# Designing a minibinder against dihydroorotase: a review of the interface

The target is dihydroorotase from Flavobacteriaceae; the sequence shown may be one domain of it.

Target sequence: MKKYLIASILTLGMLTAQAQENDLANYEIKVGDTLELNEPKSGKYKYVKFPKLNFIKKRGGIGSPSDLDGEYVVVTKVRTTKKDITKIKVKRANGRKFFNAYPSMTVHFEDALGAGEVNIK

Starting minibinder, 92 residues: SEEKREFIIDLADFSLQLIEEIQGRPRVIRRLRRMVEEVIRLARNGRLRRAARLLKRVLDELIDVFDEQPNGEDPEDQAMAVLDSVEELLSQ

This is the structural model for those sequences.
Amino acid sequence: MKKYLIASILTLGMLTAQAQENDLANYEIKVGDTLELNEPKSGKYKYVKFPKLNFIKKRGGIGSPSDLDGEYVVVTKVRTTKKDITKIKVKRANGRKFFNAYPSMTVHFEDALGAGEVNIK
Amino acid sequence: SEEKREFIIDLADFSLQLIEEIQGRPRVIRRLRRMVEEVIRLARNGRLRRAARLLKRVLDELIDVFDEQPNGEDPEDQAMAVLDSVEELLSQ
């Protein structure tokens, strides 16, 4: 009695997951959108662009990229480069500066989303 | 203030590092270096708003140069971060 229900749930789950993944790949990021930072397992962001560490220390900044894991950021600017990369500027949702020093950071949106470095909220 | 002057000079010094990442354009490099040297002179003489406006012009050109340069993505990102700090200063 329950075996065909289980098969139907698995099929719907697969279709829903695939449709959801396609929607994310085509998502049109805009000013005001919220993202969650998600530190990759390697421990090194590739597409969330942090200021160089020596410049952070010179400004009296403190912290590391790991301190931002799970933090919410808000898109303040969207720019498509001549190389067709969507670069966005983000600020922290809590109003604080990144590392007590920088009001915003740059994210290469499509690659960051595809690599799991950001989640759309 | 003295804090803002030091900050502008720090941003100018970082911009000099970015200028060194320009490939194959020695006349552009020389012009931008002269502009940053003037930023530093203006800042040392207390002309902070004018120094920041000139530095903004340097960073706007750096972004355009790196947008067209092979492997210019990372220095472009850094120039954009410096520009954000300069624009924050100009909004005060």

Structures and binding effects alike are computed here, not measured, and either could be mistaken.

## Helix 4 and helix 1 at the target's loops

The first round tests Gln78Met on helix 4. It ranks worse than the parent, which stays in place. Gln78 rests against the target's Lys52 in the parent, while Met78 has no reliably modelled position. A likely reason is that methionine gives up the polar amide beside a charged lysine.

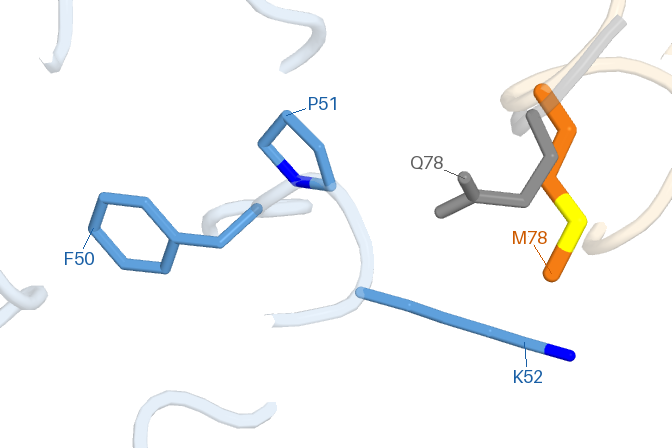
Close-up of Gln78Met, with the old side chain in gray, the new one in orange and the target's Phe50, Pro51 and Lys52 in blue. Here and below, any dashes link polar atoms that lie close in one sampled model; the text counts only contacts that most of the models share.

Next come Phe7Leu on helix 1 + Glu73Ser at the start of helix 4. The pair is predicted to be harmless, ranking level with the parent, and is not carried forward. Leu7 still lies against the target's Arg59, as Phe7 does. Glu73 forms salt bridges with Lys83 and Lys87 and touches Ile85; Ser73 instead hydrogen-bonds to Lys87 through both its backbone and its side chain. The new hydrogen bonds may offset the lost charge pairs, though the two substitutions are not separated.

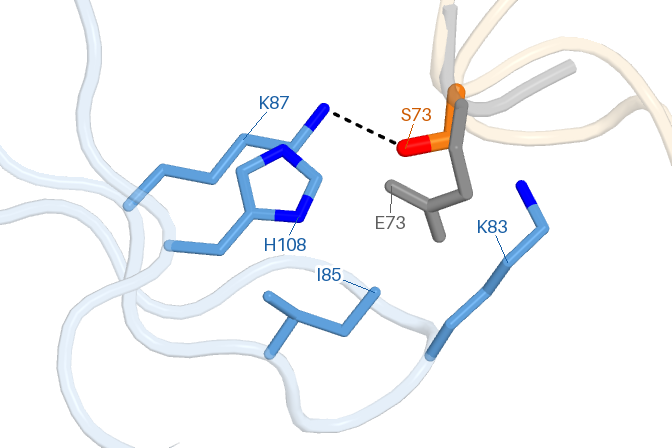
Close-up of Glu73Ser, with the target's Lys83, Ile85, Lys87 and His108.

Leu11His changes the middle of helix 1. Predicted affinity is lower, and the parent is kept. Leu11 sits against the target's Phe55, a nonpolar side chain meeting an aromatic one. His11 has no dependable placement in the model, probably because a more polar ring suits this greasy contact less well.

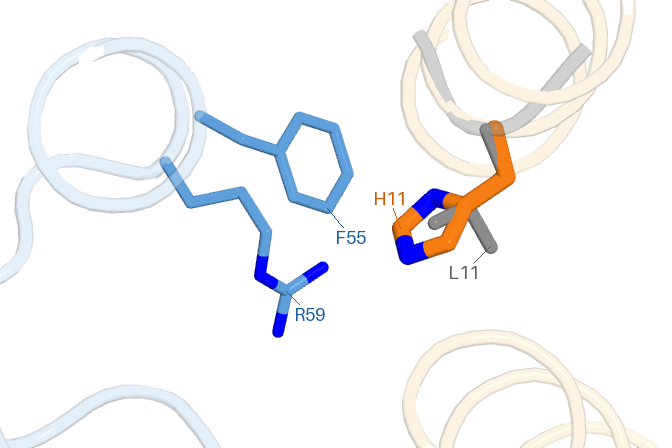
Close-up of Leu11His beside the target's Phe55 and Arg59.

The following round is Glu88Gln, near the end of helix 4. The variant performs about as well as the parent in silico, so the parent does not change. Glu88 pairs with Lys97 and touches Pro103, whereas the contacts of Gln88 are not resolved with any confidence. Glutamine is similar in size but uncharged, which suggests that this salt bridge contributes little to the predicted ranking.

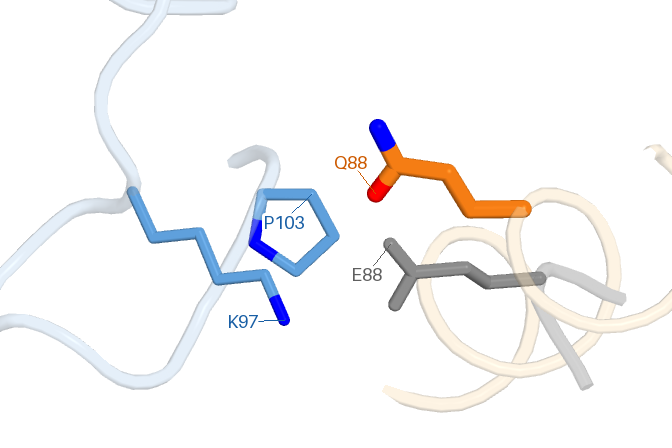
Close-up of Glu88Gln, with the target's Lys97 and Pro103.

## Helix 3, Phe7 and the basic strands

Asp67Met falls on helix 3. It is predicted to be harmful and is set aside. Asp67 forms a salt bridge with the target's Arg79, and its side chain hydrogen-bonds to the backbone of Lys82 while also lying against that residue. Met67 shows no settled contacts. Methionine has no charge to offer Arg79, which plausibly accounts for the drop.

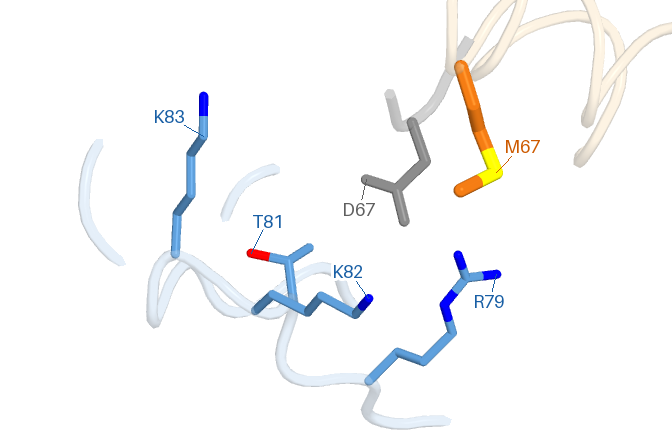
Close-up of Asp67Met, with the target's Arg79, Thr81, Lys82 and Lys83.

Phe7Ala on helix 1 + Ala81Glu on helix 4 make up the next round. Together they underperform the parent in silico, so neither is adopted. Phe7 covers Arg59, and Ala7 is probably too small to do the same. Ala81 has no steady target contact, and Glu81 gains no clear one. The round cannot show which substitution does the damage.

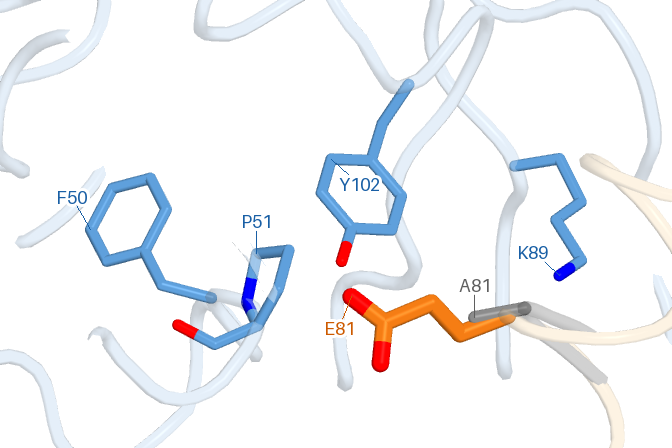
Close-up of Ala81Glu, with the target's Phe50, Pro51, Lys89 and Tyr102.

Now Phe14Ile on helix 1 + Glu68Ser on helix 3. This variant ranks worse, and the parent remains. Phe14 only grazes Lys52, while Glu68 forms a salt bridge with Lys82 and lies along it. Neither replacement has a trustworthy position. Serine cannot replace the charge of Glu68, which may contribute, but the effect of Ile14 is not isolated.

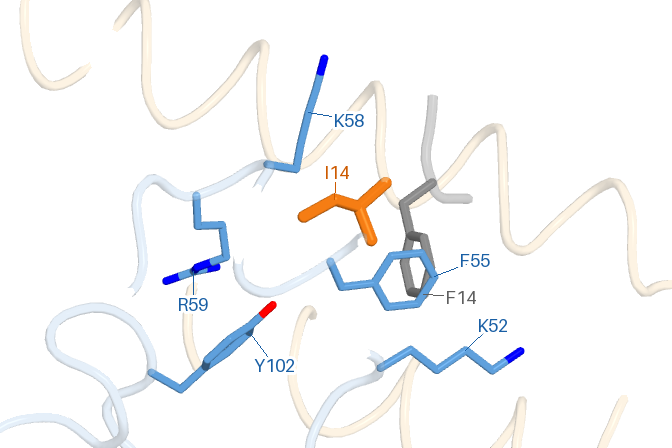
Close-up of Phe14Ile, with the target's Lys52, Phe55, Lys58, Arg59 and Tyr102.

Phe7Tyr on helix 1 + Glu76Lys on helix 4 follow. The pair is expected to reduce affinity and goes no further. Phe7 lies on Arg59, and Glu76 bridges Arg79 and Lys87; after the changes, neither side chain is placed with confidence. Lys76 would put a positive charge near two others, so repulsion is a reasonable suspicion. Whether Tyr7 matters cannot be told from this pair.

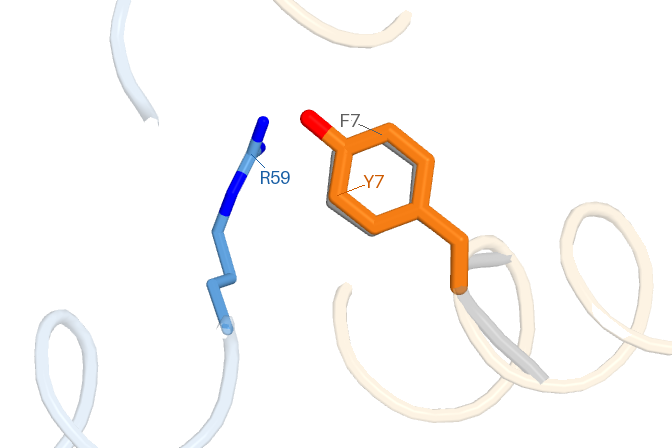
Close-up of Phe7Tyr laid onto the earlier design's pose, with the target's Arg59.

## Position 14 and the Lys89 strand

This round combines Phe14Tyr on helix 1 + Leu83Glu on helix 4. It outperforms the parent in silico and becomes the new parent. Tyr14 settles against the target's Leu53, where Phe14 had only grazed Lys52. Leu83 has no steady target contact; Glu83 makes a slight one with Lys89, a natural partner by charge. Elsewhere, the side chain of Gln78 gains a hydrogen bond to the backbone of Lys52. The credit belongs to the pair, since neither substitution is tested alone.

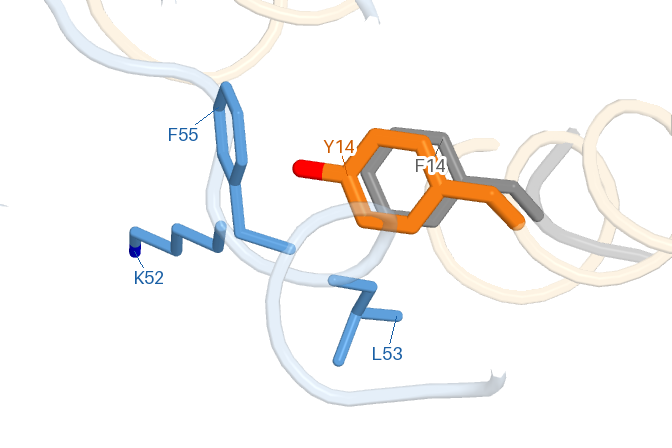
Close-up of Phe14Tyr, with the target's Lys52, Leu53 and Phe55.

Glu83Pro revisits one of those positions. It ranks far worse, leaving the parent as it was. The light touch between Glu83 and Lys89 is too small to explain so large a fall. The likelier cause is the helix itself: proline lacks the backbone hydrogen that helical hydrogen bonding uses, and it tends to disrupt a helix when placed inside one.

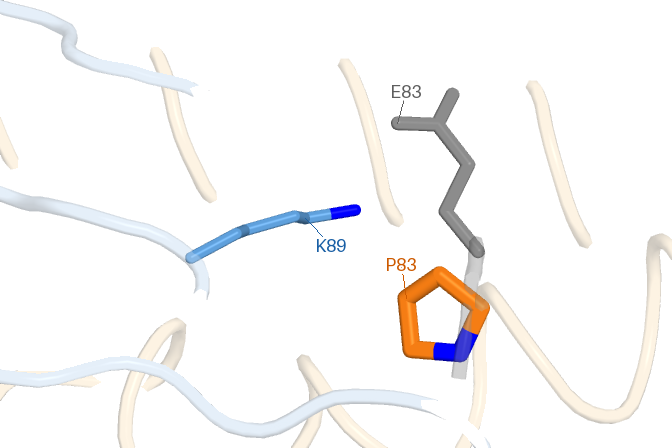
Close-up of Glu83Pro beside the target's Lys89.

Tyr14Met on helix 1 + Pro70Tyr in the loop before helix 4 come next. Predicted affinity is far lower, and both are dropped. Tyr14 had been resting on Leu53, and Pro70 had just brushed Lys83. Neither new side chain has a clear modelled contact. Losing the aromatic ring at 14 may hurt, but the change in the loop could be equally responsible.

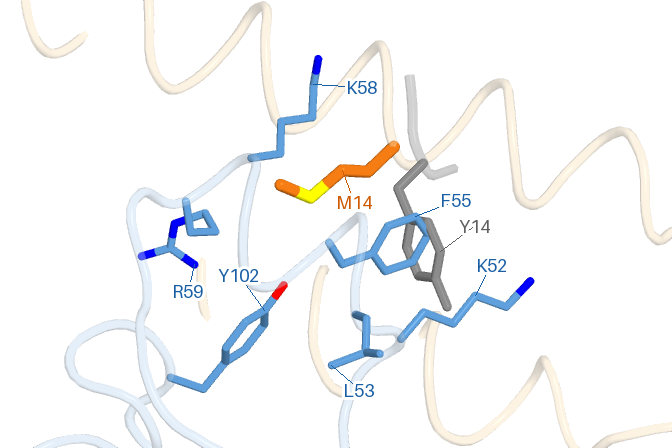
Close-up of Tyr14Met, with the target's Lys52, Leu53, Phe55, Lys58, Arg59 and Tyr102.

Asp84Gly changes a single residue on helix 4. It ranks far better than the parent and replaces it. Asp84 has a salt bridge with Lys89 and a hydrogen bond to Ser104; Gly84 has no side chain and only skims both residues. Other contacts shift too. Phe7 reaches Pro103, Asp10 lies against Arg59 and Asp13 pairs with Lys58, while Gln69, Gln78 and Glu88 lose their polar links to Lys83, Lys52 and Lys97. These contacts do not explain the size of the gain.

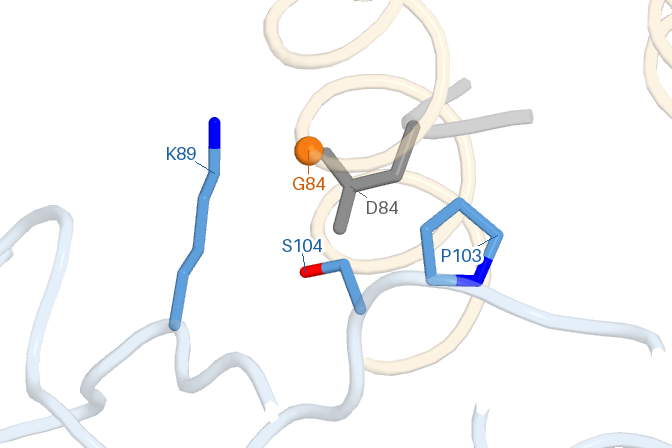
Close-up of Asp84Gly, with the target's Lys89, Pro103 and Ser104.

## The middle of the interface, around Phe55 and Thr106

Leu11Val on helix 1 + Asp74Gly on helix 4 are tried together. The result is predicted to be strongly harmful, and the parent stands. Val11 only skims Phe55, where Leu11 had lain firmly against it; valine's shorter side chain is a plausible reason. Asp74 had barely touched Lys49, and Gly74 has no steady contact. Phe7 also leaves Pro103, and Asp77 loses its contacts with Thr106. The share owed to each substitution is unknown.

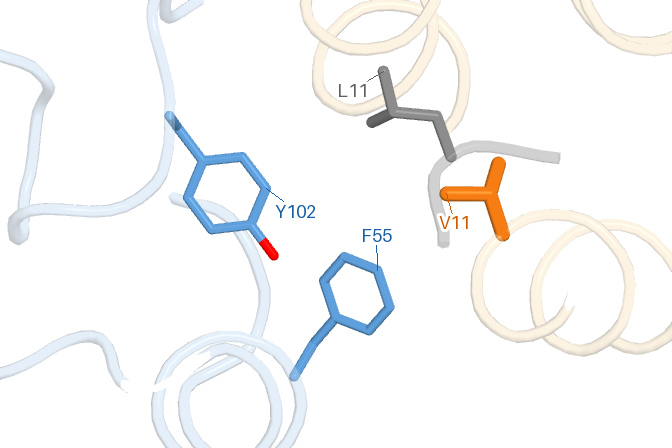
Close-up of Leu11Val, with the target's Phe55 and Tyr102.

Asp77His + Ala81Ser, both on helix 4, form the next round. The pair ranks far worse, so the parent is retained. Asp77 is busy: it pairs with Lys87, hydrogen-bonds to His108 and Thr106, and touches Lys49. Ala81 lies against Tyr102 and Met105, with a backbone hydrogen bond to Thr106. Neither replacement is confidently placed. Loss of the negative charge facing Lys87 is a likely contributor, though serine's part is not separated.

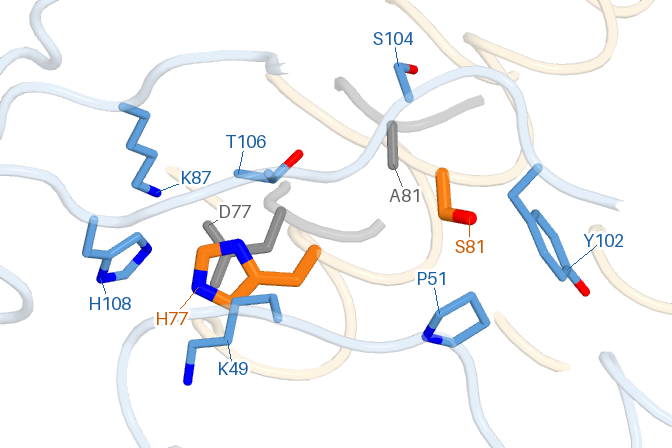
Close-up of Asp77His + Ala81Ser, with the target's Lys49, Pro51, Lys87, Tyr102, Ser104, Thr106 and His108.

Ala81Asp then tests position 81 alone. It underperforms the parent in silico and is not kept. Asp81 still touches Tyr102, and its side chain hydrogen-bonds to Thr106, but the contact with Met105 disappears. Phe7 again leaves Pro103, and Asp77 again loses Thr106. The new polar contacts evidently do not make up for these losses in the prediction, perhaps because a charged group suits the space beside Met105 poorly.

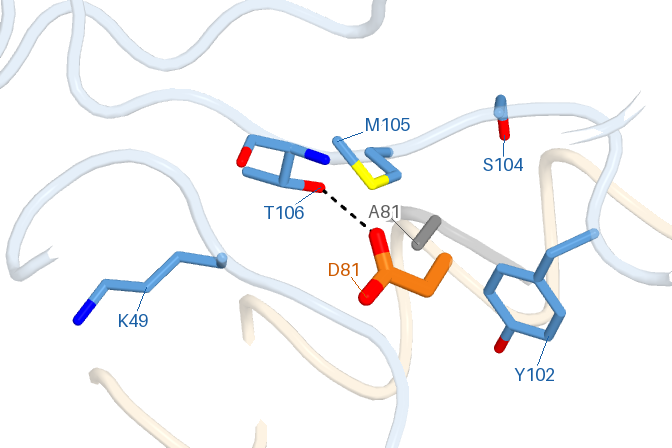
Close-up of Ala81Asp, with the target's Lys49, Tyr102, Ser104, Met105 and Thr106.

## The end of helix 4 and the Tyr102–Pro103 loop

Ser85Phe is a single substitution towards the end of helix 4. It is predicted to be helpful and becomes the parent. Ser85 touches only Pro103, while Phe85 spreads over Phe55, Ala101, Tyr102 and Pro103. A large aromatic side chain suits this mostly nonpolar patch, which probably underlies the gain. Glu88 also regains its salt bridge with Lys97, although Phe7 loses Pro103 and Asp13 loses Lys58.

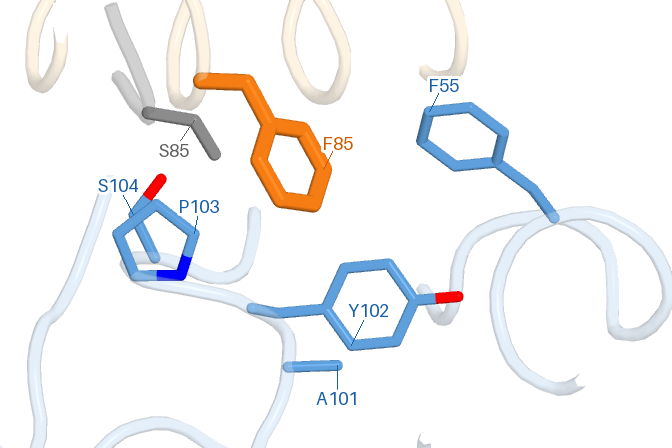
Close-up of Ser85Phe, with the target's Phe55, Ala101, Tyr102, Pro103 and Ser104.

Glu73Ser + Gly84Ser, both on helix 4, come next. Predicted affinity is higher, and the pair is carried forward. Glu73 had turned to His108 in this parent; Ser73 hydrogen-bonds to Lys87 through backbone and side chain. Gly84 only skims its neighbors, whereas Ser84 hydrogen-bonds to Lys89 and Ser104. Small hydroxyl side chains seem able to make polar contacts here without adding charge. Which serine matters more remains open.

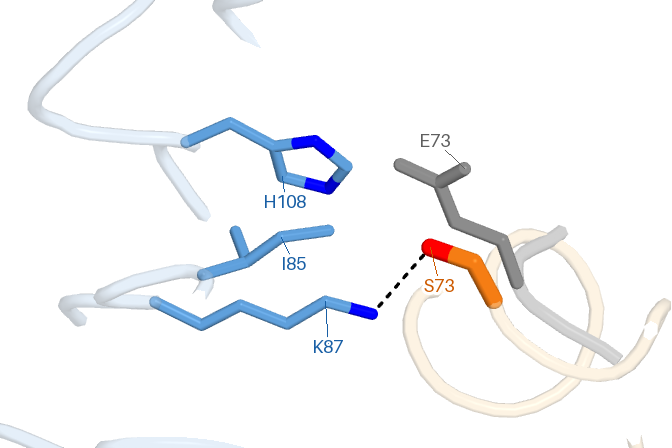
Close-up of Glu73Ser, with the target's Ile85, Lys87 and His108.

Ala81Asp returns in this new setting. This time it ranks level with the parent, which is kept. Asp81 holds the contact with Pro51 and adds a salt bridge with Lys89. In exchange, Asp10 loses its salt bridge with Arg59, and the backbones of Phe66 and Met80 lose hydrogen bonds to Lys83 and Lys89. The gains and losses may simply cancel.

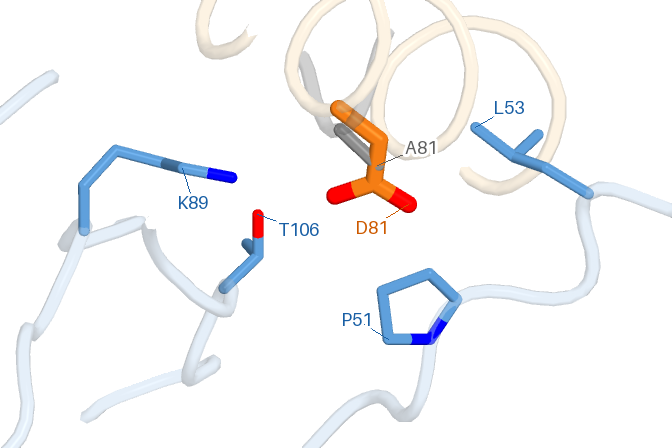
Close-up of Ala81Asp in the later parent, with the target's Pro51, Leu53, Lys89 and Thr106.

Asp64Glu on helix 3 + Glu88Tyr on helix 4 are then paired. They are predicted to be harmless, with no real change in rank, and the parent stays. Glu64 keeps the salt bridge with Arg79, as expected when one acid replaces another. Tyr88 gives up the charge pair with Lys97 but lies against both Lys97 and Pro103, so contact area may compensate for charge.

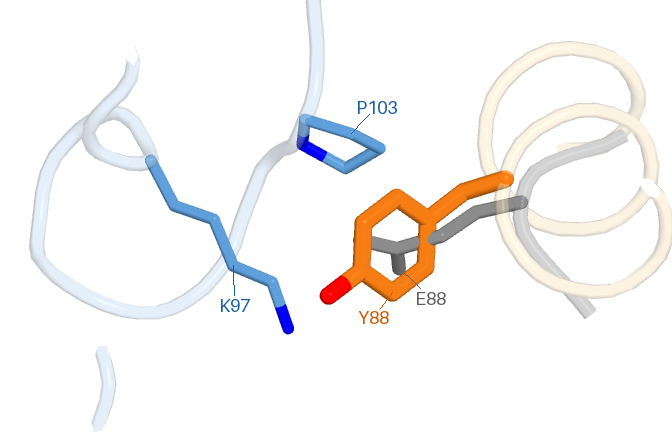
Close-up of Glu88Tyr, with the target's Lys97 and Pro103.

The best design is therefore the parent from the Glu73Ser + Gly84Ser round. It ranks far better than the starting design and differs from it by Phe14Tyr, Glu73Ser, Leu83Glu, Asp84Ser and Ser85Phe.

Final design: SEEKREFIIDLADYSLQLIEEIQGRPRVIRRLRRMVEEVIRLARNGRLRRAARLLKRVLDELIDVFDEQPNGSDPEDQAMAVESFVEELLSQ

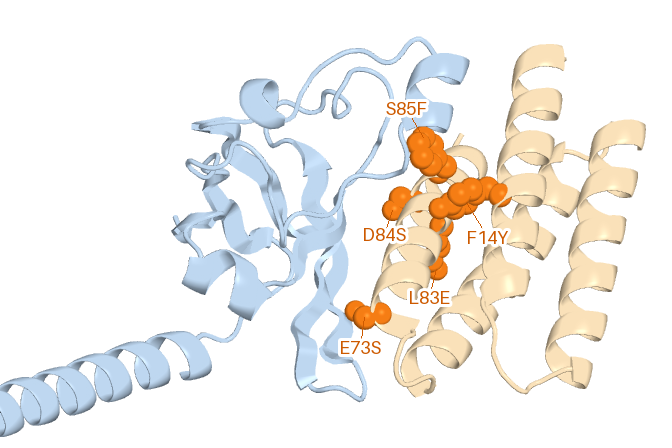
The whole final complex, with the target in pale blue, the binder in pale orange and the side chains that differ from the start as orange spheres.

## What this target wants from a binder

The predictions favor a binder that meets two surfaces at once: strands rich in lysine and arginine, and a less polar patch around Phe55, Tyr102 and Pro103.

For the basic strands, they favor acids on helices 3 and 4. Asp67 has the clearest support, because replacing it alone lowers the ranking. Asp64, Glu68, Glu76 and Asp77 also face basic residues in the final model. The losses at 68, 76 and 77 came in pairs, so their individual weight is less certain, while glutamate is tolerated at 64 alongside Glu88Tyr. Position 88 looks flexible: glutamine and tyrosine both leave the ranking about level.

More negative charge is not always better. Asp84 ranks far below glycine, and serine at 84 does better still when it arrives with Ser73. Small side chains are therefore the safer choice at 84. Ala81 is also best left small and uncharged, since aspartate there is harmful in one setting and merely harmless in another.

For the nonpolar patch, the predictions favor leucine at 11 and phenylalanine at 85. Histidine at 11 ranks worse by itself, and valine does so in a pair. An aromatic residue at 14, tyrosine in the final design, looks preferable to isoleucine or methionine, though every test there was paired. At 7, phenylalanine remains a sound choice; leucine appears tolerated, while alanine and tyrosine appear only in pairs that rank worse.

Finally, the predictions favor keeping Gln78 rather than methionine, and keeping proline out of helix 4 at position 83.